Q: The target is PurS, a subunit of phosphoribosylformylglycinamidine synthase from the Terrabacteria group: MNANVTVYVSLKEGVLDPQGSAVEKSLHQLGYESVADVRVGKTMTLTMSGDSKEAIAKQVEAMCDQLLANPVIEDFTYEIEEVLSV

The starting binder is an antibody Fv, numbered sequentially along each chain: VH: EVKLVESGGGLGQPGGSLRLSCATSGFSLNDTLINWARQPPGKALEWLGFIVTVEDASTTEYSASVKGRFTISRDNSQGILYLQMNTLRAEDSATYYCARRTRYGMSYWGQGTSVTVSS VL: DVLMTQTPLSLPVSLGDQASISCRFSQSLLDKHGKNYLEWYLQKSGQSPKLLIYKASNRFSGVPDRFSGSGSGTDFTLKISRVEAEDLGVYYCFQSKHLPYTFGGGTKLEIK

In silico complex, binder last:
């Protein structure tokens, strides 16, 4: 099957995010004082193929663990969308 | 080559202070997590806390046994981490280690530095 | 806080024996990706600890294949299929799923 995979990578909860803090400060200066916590992450979109959705998920987990995320400081989530034939 | 070297151990007095250093080389402190652990003579290893650094911003966590008494800090320009030990107690007598956590766990350890707190 | 128990505290063996060390936890060490945040370390006399096993079952680089880790969730085991003299020392499990992180109490592997 063919799939589009979206991977979301963000810093672990409790890890200070200086990019997020800088954005939060700028939002306060623009008058958005109700903004309490800004977290900046990465999104990666993959096109890939595999034998099943489960097989693709295993490959995505491995790629995140090995390269796409830093498991010491980051978390990831992902979505697998099956490509419908045209 | 990744290396960690602890120093600053020695004799302390109850209620006093000591500062330990962990000199690092062969890697950047950015996007790294460094643990401190200790081992009293003849006893088990004890995790003390960590410091994780992202873009020169640091997050620290501590074990209950040292929280409020010990502070972990860093000097990125020198590649040195510190363990500030305040309000020393006899039970703080131990060998102190710094260790770098990688995706595989604590893959790099220093040789340790000994602290003795006399009664 | 996670409660943990490492057993046995002392494990006398003859060279060539199989050895088995257990760690049990009051909370699961699984993350949402199915990874167990459990490591095994060996500390030989006079040395710093060395990583043996990570994520419960993966041997670290250079670790002989006579070492194997197993278990998931709350119960974990380290096995040594044939103990050699270089394997003697104190073994620790370590969990890094729940703050504060914790070492087990240690298992001293020693000659009978």
């Amino acid at each position: 099957m063919n799939a589009n995979v979206t991977v979301y990578v963000s810093l672990k909860e409790g890890v200070l995010d200086p990019q997020g803090s800088a954005v939060e400060k700028s939002l306060h200066q623009l008058g958005y004082e109700s903004v309490a916590d800004v977290r900046v992450g990465k999104t990666m979109t993959l096109t890939m193929s595999g034998d099943s959705k489960e097989a693709i998920a295993k490959q995505v987990e491995a790629m995140c663990d090995q390269l796409l995320a830093n498991p010491v400081i980051e978390d990831f989530t992902y979505e697998i969308e099956e490509v419908l034939s045209v | 080559e990744v290396k960690l070297v602890e120093s600053g151990g020695g004799l302390g007095q109850p209620g006093g202070s000591l500062r330990l250093s962990c000199a690092t080389s062969g890697f950047s402190l950015n996007d790294t997590l460094i643990n401190w652990a200790r081992q009293p003579p003849g006893k088990a290893l004890e995790w003390l806390g960590f410091i994780v650094t992202v873009e020169d911003a640091s997050t620290t966590e501590y074990s209950a046994s040292v929280k409020g008494r010990f502070t972990i800090s860093r000097d990125n320009s020198q590649g040195i981490l510190y363990l500030q030990m305040n309000t020393l107690r006899a039970e703080d007598s131990a060998t102190y280690y710094c260790a770098r956590r990688t995706r595989y766990g604590m893959s790099y350890w220093g040789q340790g530095t000994s602290v003795t707190v006399s009664s | 806080d996670v409660l943990m128990t490492q057993t046995p505290l002392s494990l006398p063996v003859s060279l060539g024996d199989q050895a088995s060390i257990s760690c049990r936890f009051s909370q699961s060490l699984l993350d949402k990706h199915g990874k167990n945040y459990l490591e095994w370390y060996l500390q030989k006399s006079g040395q710093s600890p060395k990583l043996l096993i990570y994520k419960a079952s993966n041997r670290f680089s250079g670790v002989p294949d006579r070492f194997s880790g197993s278990g998931s969730g709350t119960d974990f085991t380290l096995k040594i299929s044939r103990v050699e003299a270089e394997d003697l020392g104190v073994y620790y499990c370590f969990q890094s799923k729940h703050l504060p992180y914790t070492f087990g109490g240690g298992t001293k592997l020693e000659i009978k």

Where do they meet?

A: Heavy CDR-H1 and CDR-H2 cover a largely hydrophobic patch of target L11, V15, P18, V72 and I73. Heavy R103 and light K55 meet the target helix at D65, while light H33 reaches target E61 and F76. All structures and binding outcomes here are computed, not measured.

Q: What does light H33A do in the first round?

A: A large loss is predicted. The histidine packs against target E61 and F76, hydrogen bonding to E61 and the F76 backbone. Alanine's methyl cannot make those bonds, and the variant has no reliable pose.

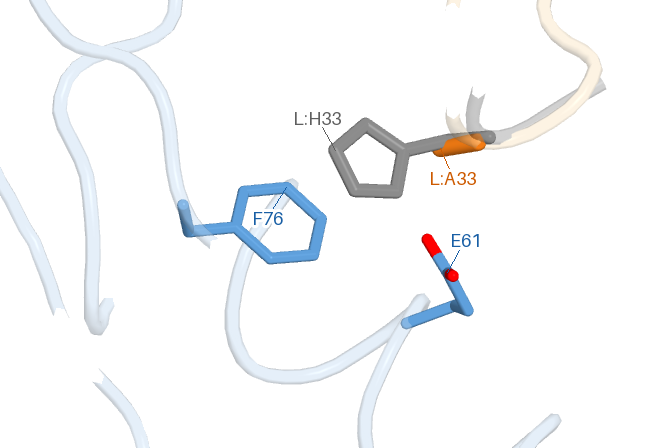
Light H33A, overlaid on the earlier pose near target E61 and F76, with the old side chain gray, the new orange and target residues blue. Only one of the repeated predictions is pictured each time, with dashes for its possible hydrogen bonds; the discussion ignores those that don't recur across predictions.

Q: And heavy D31G?

A: It is predicted to improve binding and becomes the current lead. Aspartate rests against target I73, whereas glycine makes a backbone hydrogen bond to target N70. Removing a charge from beside a hydrophobic residue may also help.

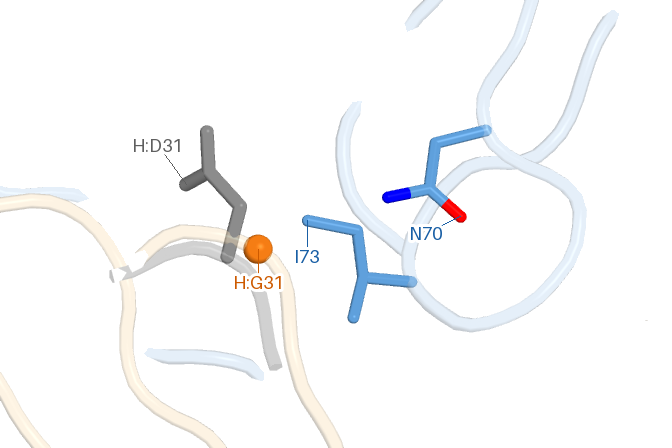
Heavy D31G with target N70 and I73.

Q: What about light H33N?

A: It comes out far behind in the prediction. Asparagine can hydrogen bond, yet it only grazes target F76 and loses E61. Polarity alone seems insufficient without histidine's reach and shape.

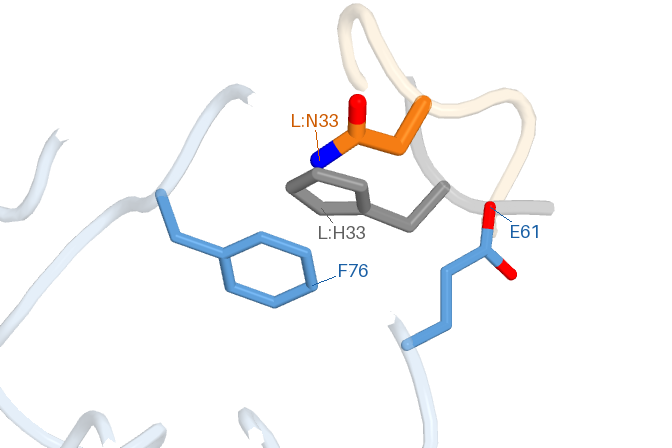
Light H33N with target E61 and F76.

Q: How do heavy G31S and L33H fare together?

A: They are expected to reduce affinity sharply. The lead's glycine bonds to target N70 and its leucine packs against target V72, but the variant cannot be placed confidently. Either mutation could be responsible.

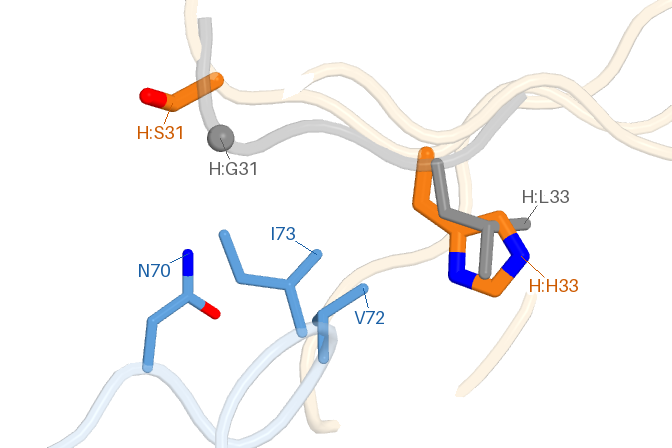
Heavy G31S and L33H, overlaid on the earlier pose, with target N70, V72 and I73.

Q: Next, heavy V54L with light H33F?

A: The pair is predicted to be strongly deleterious. Leucine keeps target L11 and P18 and adds I73. Phenylalanine packs against target E61, F76 and Y78 but cannot form histidine's hydrogen bonds, although light K32 now bonds to the F76 backbone. The missing histidine is a plausible cause, but leucine may contribute.

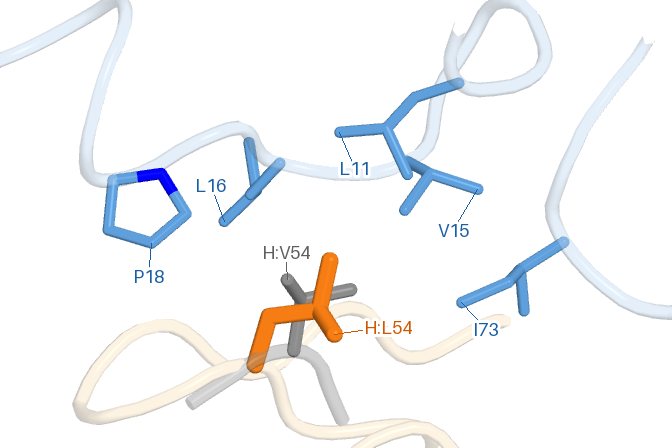
Heavy V54L with target L11, P18 and I73.

Q: What happens with heavy G31R?

A: It is predicted to be neutral, so glycine stays. The bond to target N70 gives way to packing on I73 and a salt bridge with E74, while heavy R101 settles against target V72. The exchange seems even, so this position can take a large side chain.

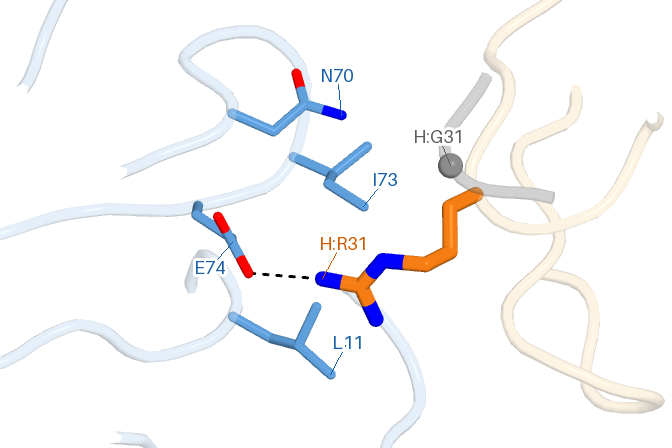
Heavy G31R with target N70, I73 and E74.

Q: And heavy R103E?

A: That is a large predicted loss. Arginine bonds to the backbone of target D65 and packs against Q66 and P71. Glutamate keeps only P71, and light K55 loses its salt bridge to D65. An acid cannot donate arginine's hydrogen bond and probably repels D65.

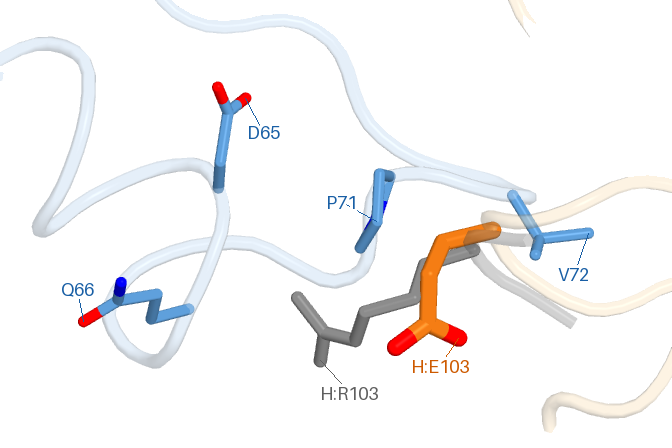
Heavy R103E with target D65, Q66 and P71.

Q: What does heavy A57S change?

A: It is predicted to impair binding severely. Alanine packs against target P18, and serine keeps that and adds L16. The contacts do not explain the loss, though a hydroxyl may be costly to bury there.

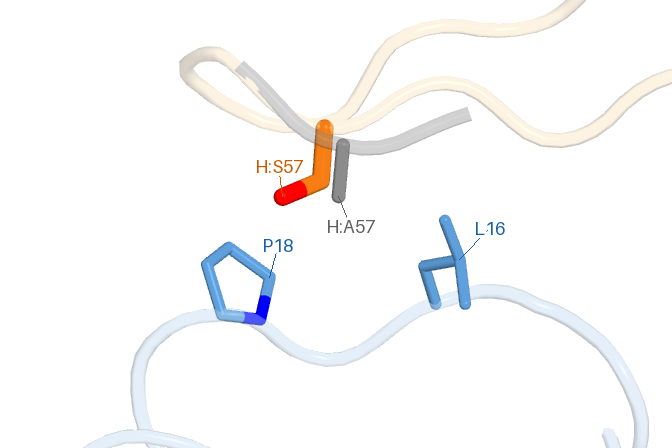
Heavy A57S with target L16 and P18.

Q: What about heavy R103Y?

A: Tyrosine comes out behind in the prediction. It packs against target D65 and P71, but the backbone bond, the Q66 contact and light K55's salt bridge disappear. Together with glutamate, this suggests a need for a long, positive hydrogen bond donor.

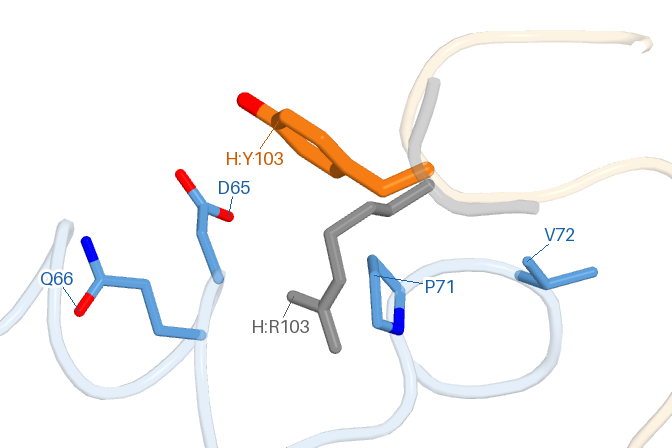
Heavy R103Y with target D65, Q66 and P71.

Q: And heavy L33I?

A: Affinity is expected to fall steeply. Leucine lies against target V72, while its isomer yields no dependable pose. Branching next to the backbone may fit poorly here.

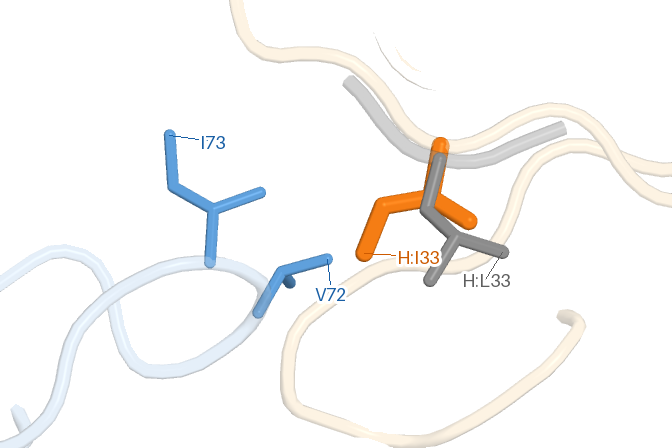
Heavy L33I, overlaid on the earlier pose, with target V72 and I73.

Q: How does heavy D56P with light K55Y do?

A: The combination is predicted to be deleterious. Proline packs against target P18, which aspartate only brushes. Heavy A57 gains target L16, but heavy E55 loses P18. Tyrosine replaces the salt bridge to target D65 with a hydrogen bond. The lost charge or the shifted loop contacts could be the cost.

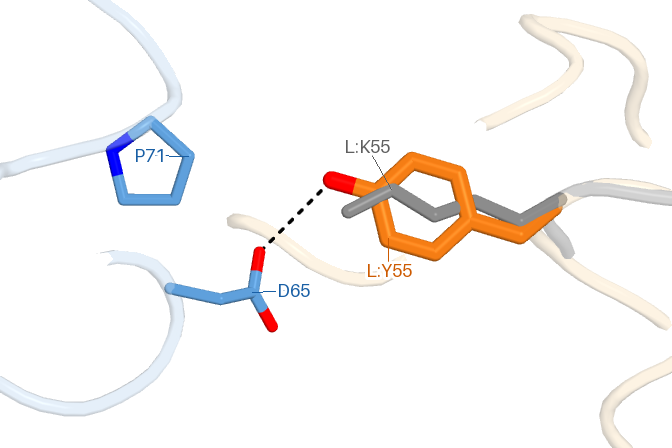
Light K55Y with target D65 and P71.

Q: What of heavy E55Q and D56G?

A: Together they give a predicted loss. Glutamate packs against target P18, whereas glutamine only skims P18 and Q19, and glycine loses aspartate's faint touch on P18. The loop may sit more loosely, though neither mutation is isolated.

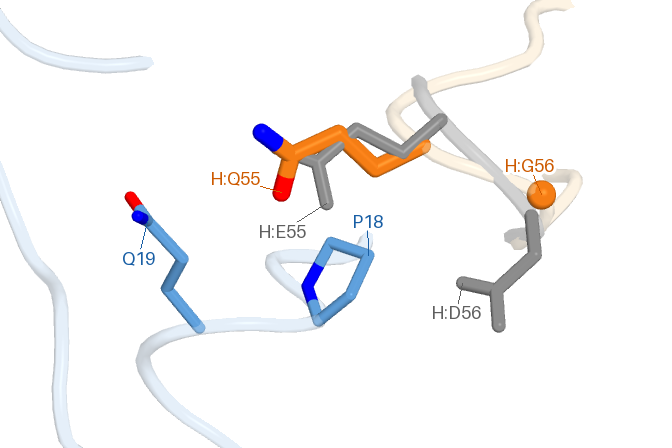
Heavy E55Q and D56G with target P18 and Q19.

Q: And heavy L33K?

A: It is expected to enhance affinity and becomes the current lead. Lysine touches target V72 more lightly than leucine does, so contacts do not account for the gain. Its flexible, unbranched chain or its charge may suit this acidic target.

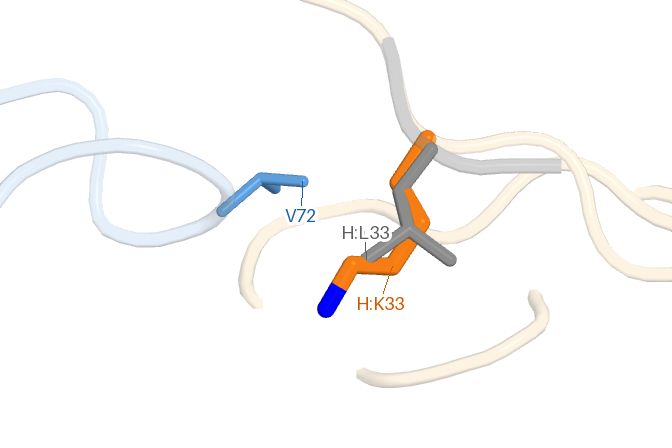
Heavy L33K with target V72.

Q: What follows from heavy D56I with T59W?

A: Binding is predicted to suffer badly. Aspartate hardly meets target P18, but threonine packs against V15 and bonds to the L16 backbone. The variant has no trustworthy pose. Tryptophan may crowd that target loop, although isoleucine could share the blame.

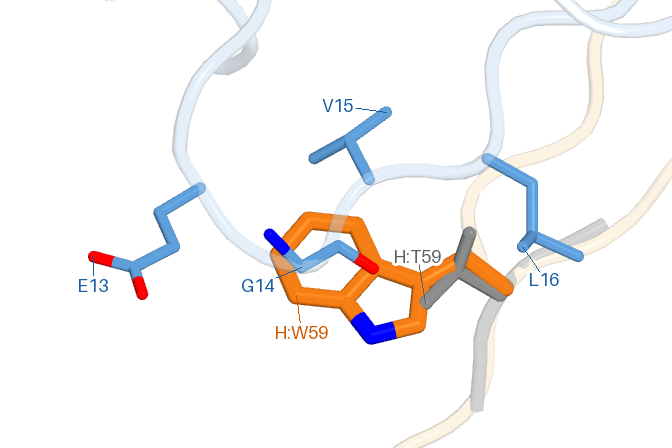
Heavy T59W, overlaid on the earlier pose, with target G14, V15 and L16.

Q: And heavy V52I?

A: The prediction puts it far behind. In the current lead, valine touches both target V15 and I73, while isoleucine keeps only I73. One extra carbon seems to upset a snug fit.

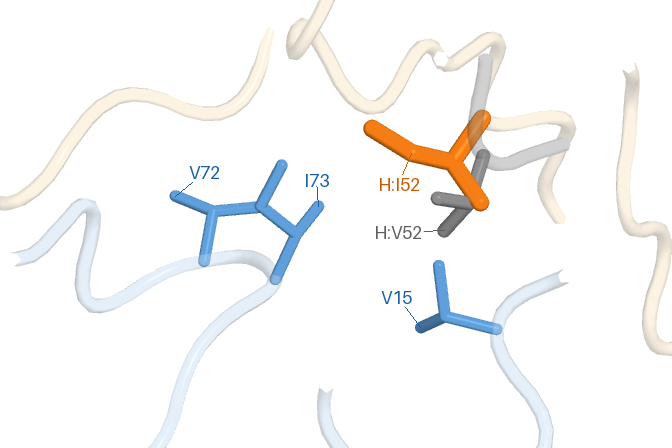
Heavy V52I with target V15 and I73.

Q: What about heavy R101M with light K55R?

A: The pair is predicted to be beneficial and becomes the current lead. Methionine, like the arginine it replaces, scarcely touches target V72, and light R55 preserves the salt bridge to target D65. Less charge near V72 or arginine's broader bonding group might help, but the contacts cannot assign credit.

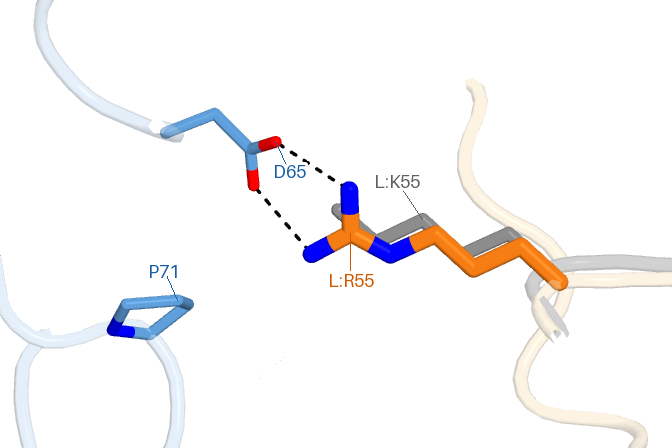
Light K55R with target D65 and P71.

Q: And heavy G31D with light R55K?

A: These reversions are predicted to impair binding greatly. Aspartate trades the bond to target N70 for packing on I73, while lysine still bridges to target D65. This agrees with the earlier preference for glycine over aspartate, though lysine's share is unknown.

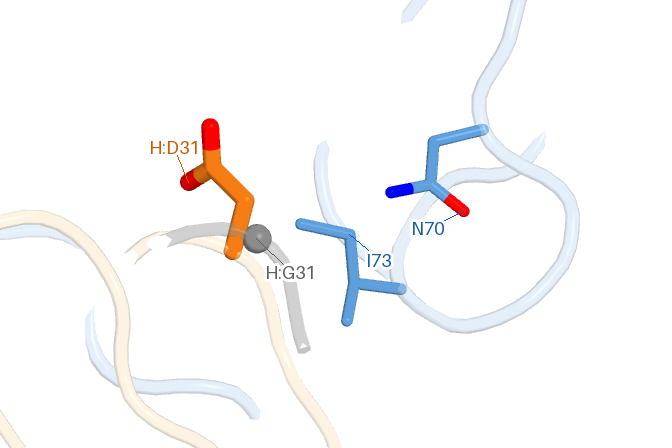
Heavy G31D with target N70 and I73.

Q: Which design is best overall?

A: The one carrying heavy D31G, L33K and R101M with light K55R. It has a confidently modelled interface and comes out far ahead of the start in the prediction: VH: EVKLVESGGGLGQPGGSLRLSCATSGFSLNGTKINWARQPPGKALEWLGFIVTVEDASTTEYSASVKGRFTISRDNSQGILYLQMNTLRAEDSATYYCARMTRYGMSYWGQGTSVTVSS VL: DVLMTQTPLSLPVSLGDQASISCRFSQSLLDKHGKNYLEWYLQKSGQSPKLLIYRASNRFSGVPDRFSGSGSGTDFTLKISRVEAEDLGVYYCFQSKHLPYTFGGGTKLEIK

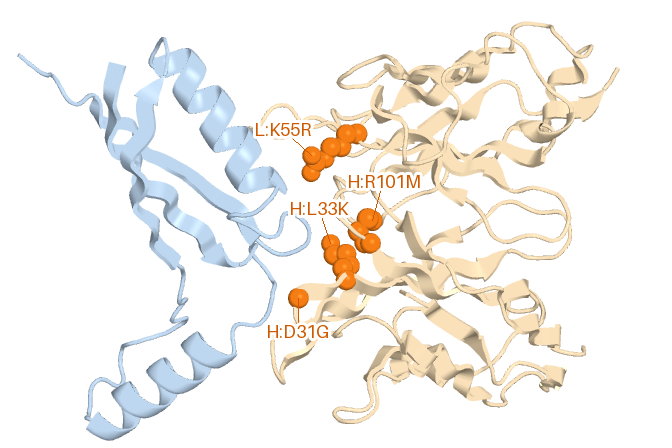
The final complex, with the target pale blue, the binder pale orange and side chains that differ from the start as orange spheres.

Q: What does this target want from a binder?

A: The predictions favor histidine at light 33, bonding to target E61 and F76, and positive side chains around target D65. Heavy R103 bonds to the D65 and Q66 backbone in the final model, and light R55 supplies the salt bridge.

On the hydrophobic patch, they favor compact residues: heavy V52 against target V15 and I73, and heavy A57 against P18. Heavy V54, E55 and T59 also carry contacts, though they change only in paired mutations. Heavy 31 suits glycine or arginine. Heavy 33 prefers lysine, which packs against target V72 in the final model, and heavy M101 is supported only alongside light R55.

They argue against acids at heavy 31 and 103, tyrosine at heavy 103, isoleucine at heavy 33 or 52, serine at heavy 57 and replacing light H33. Added contacts alone do not ensure a predicted gain.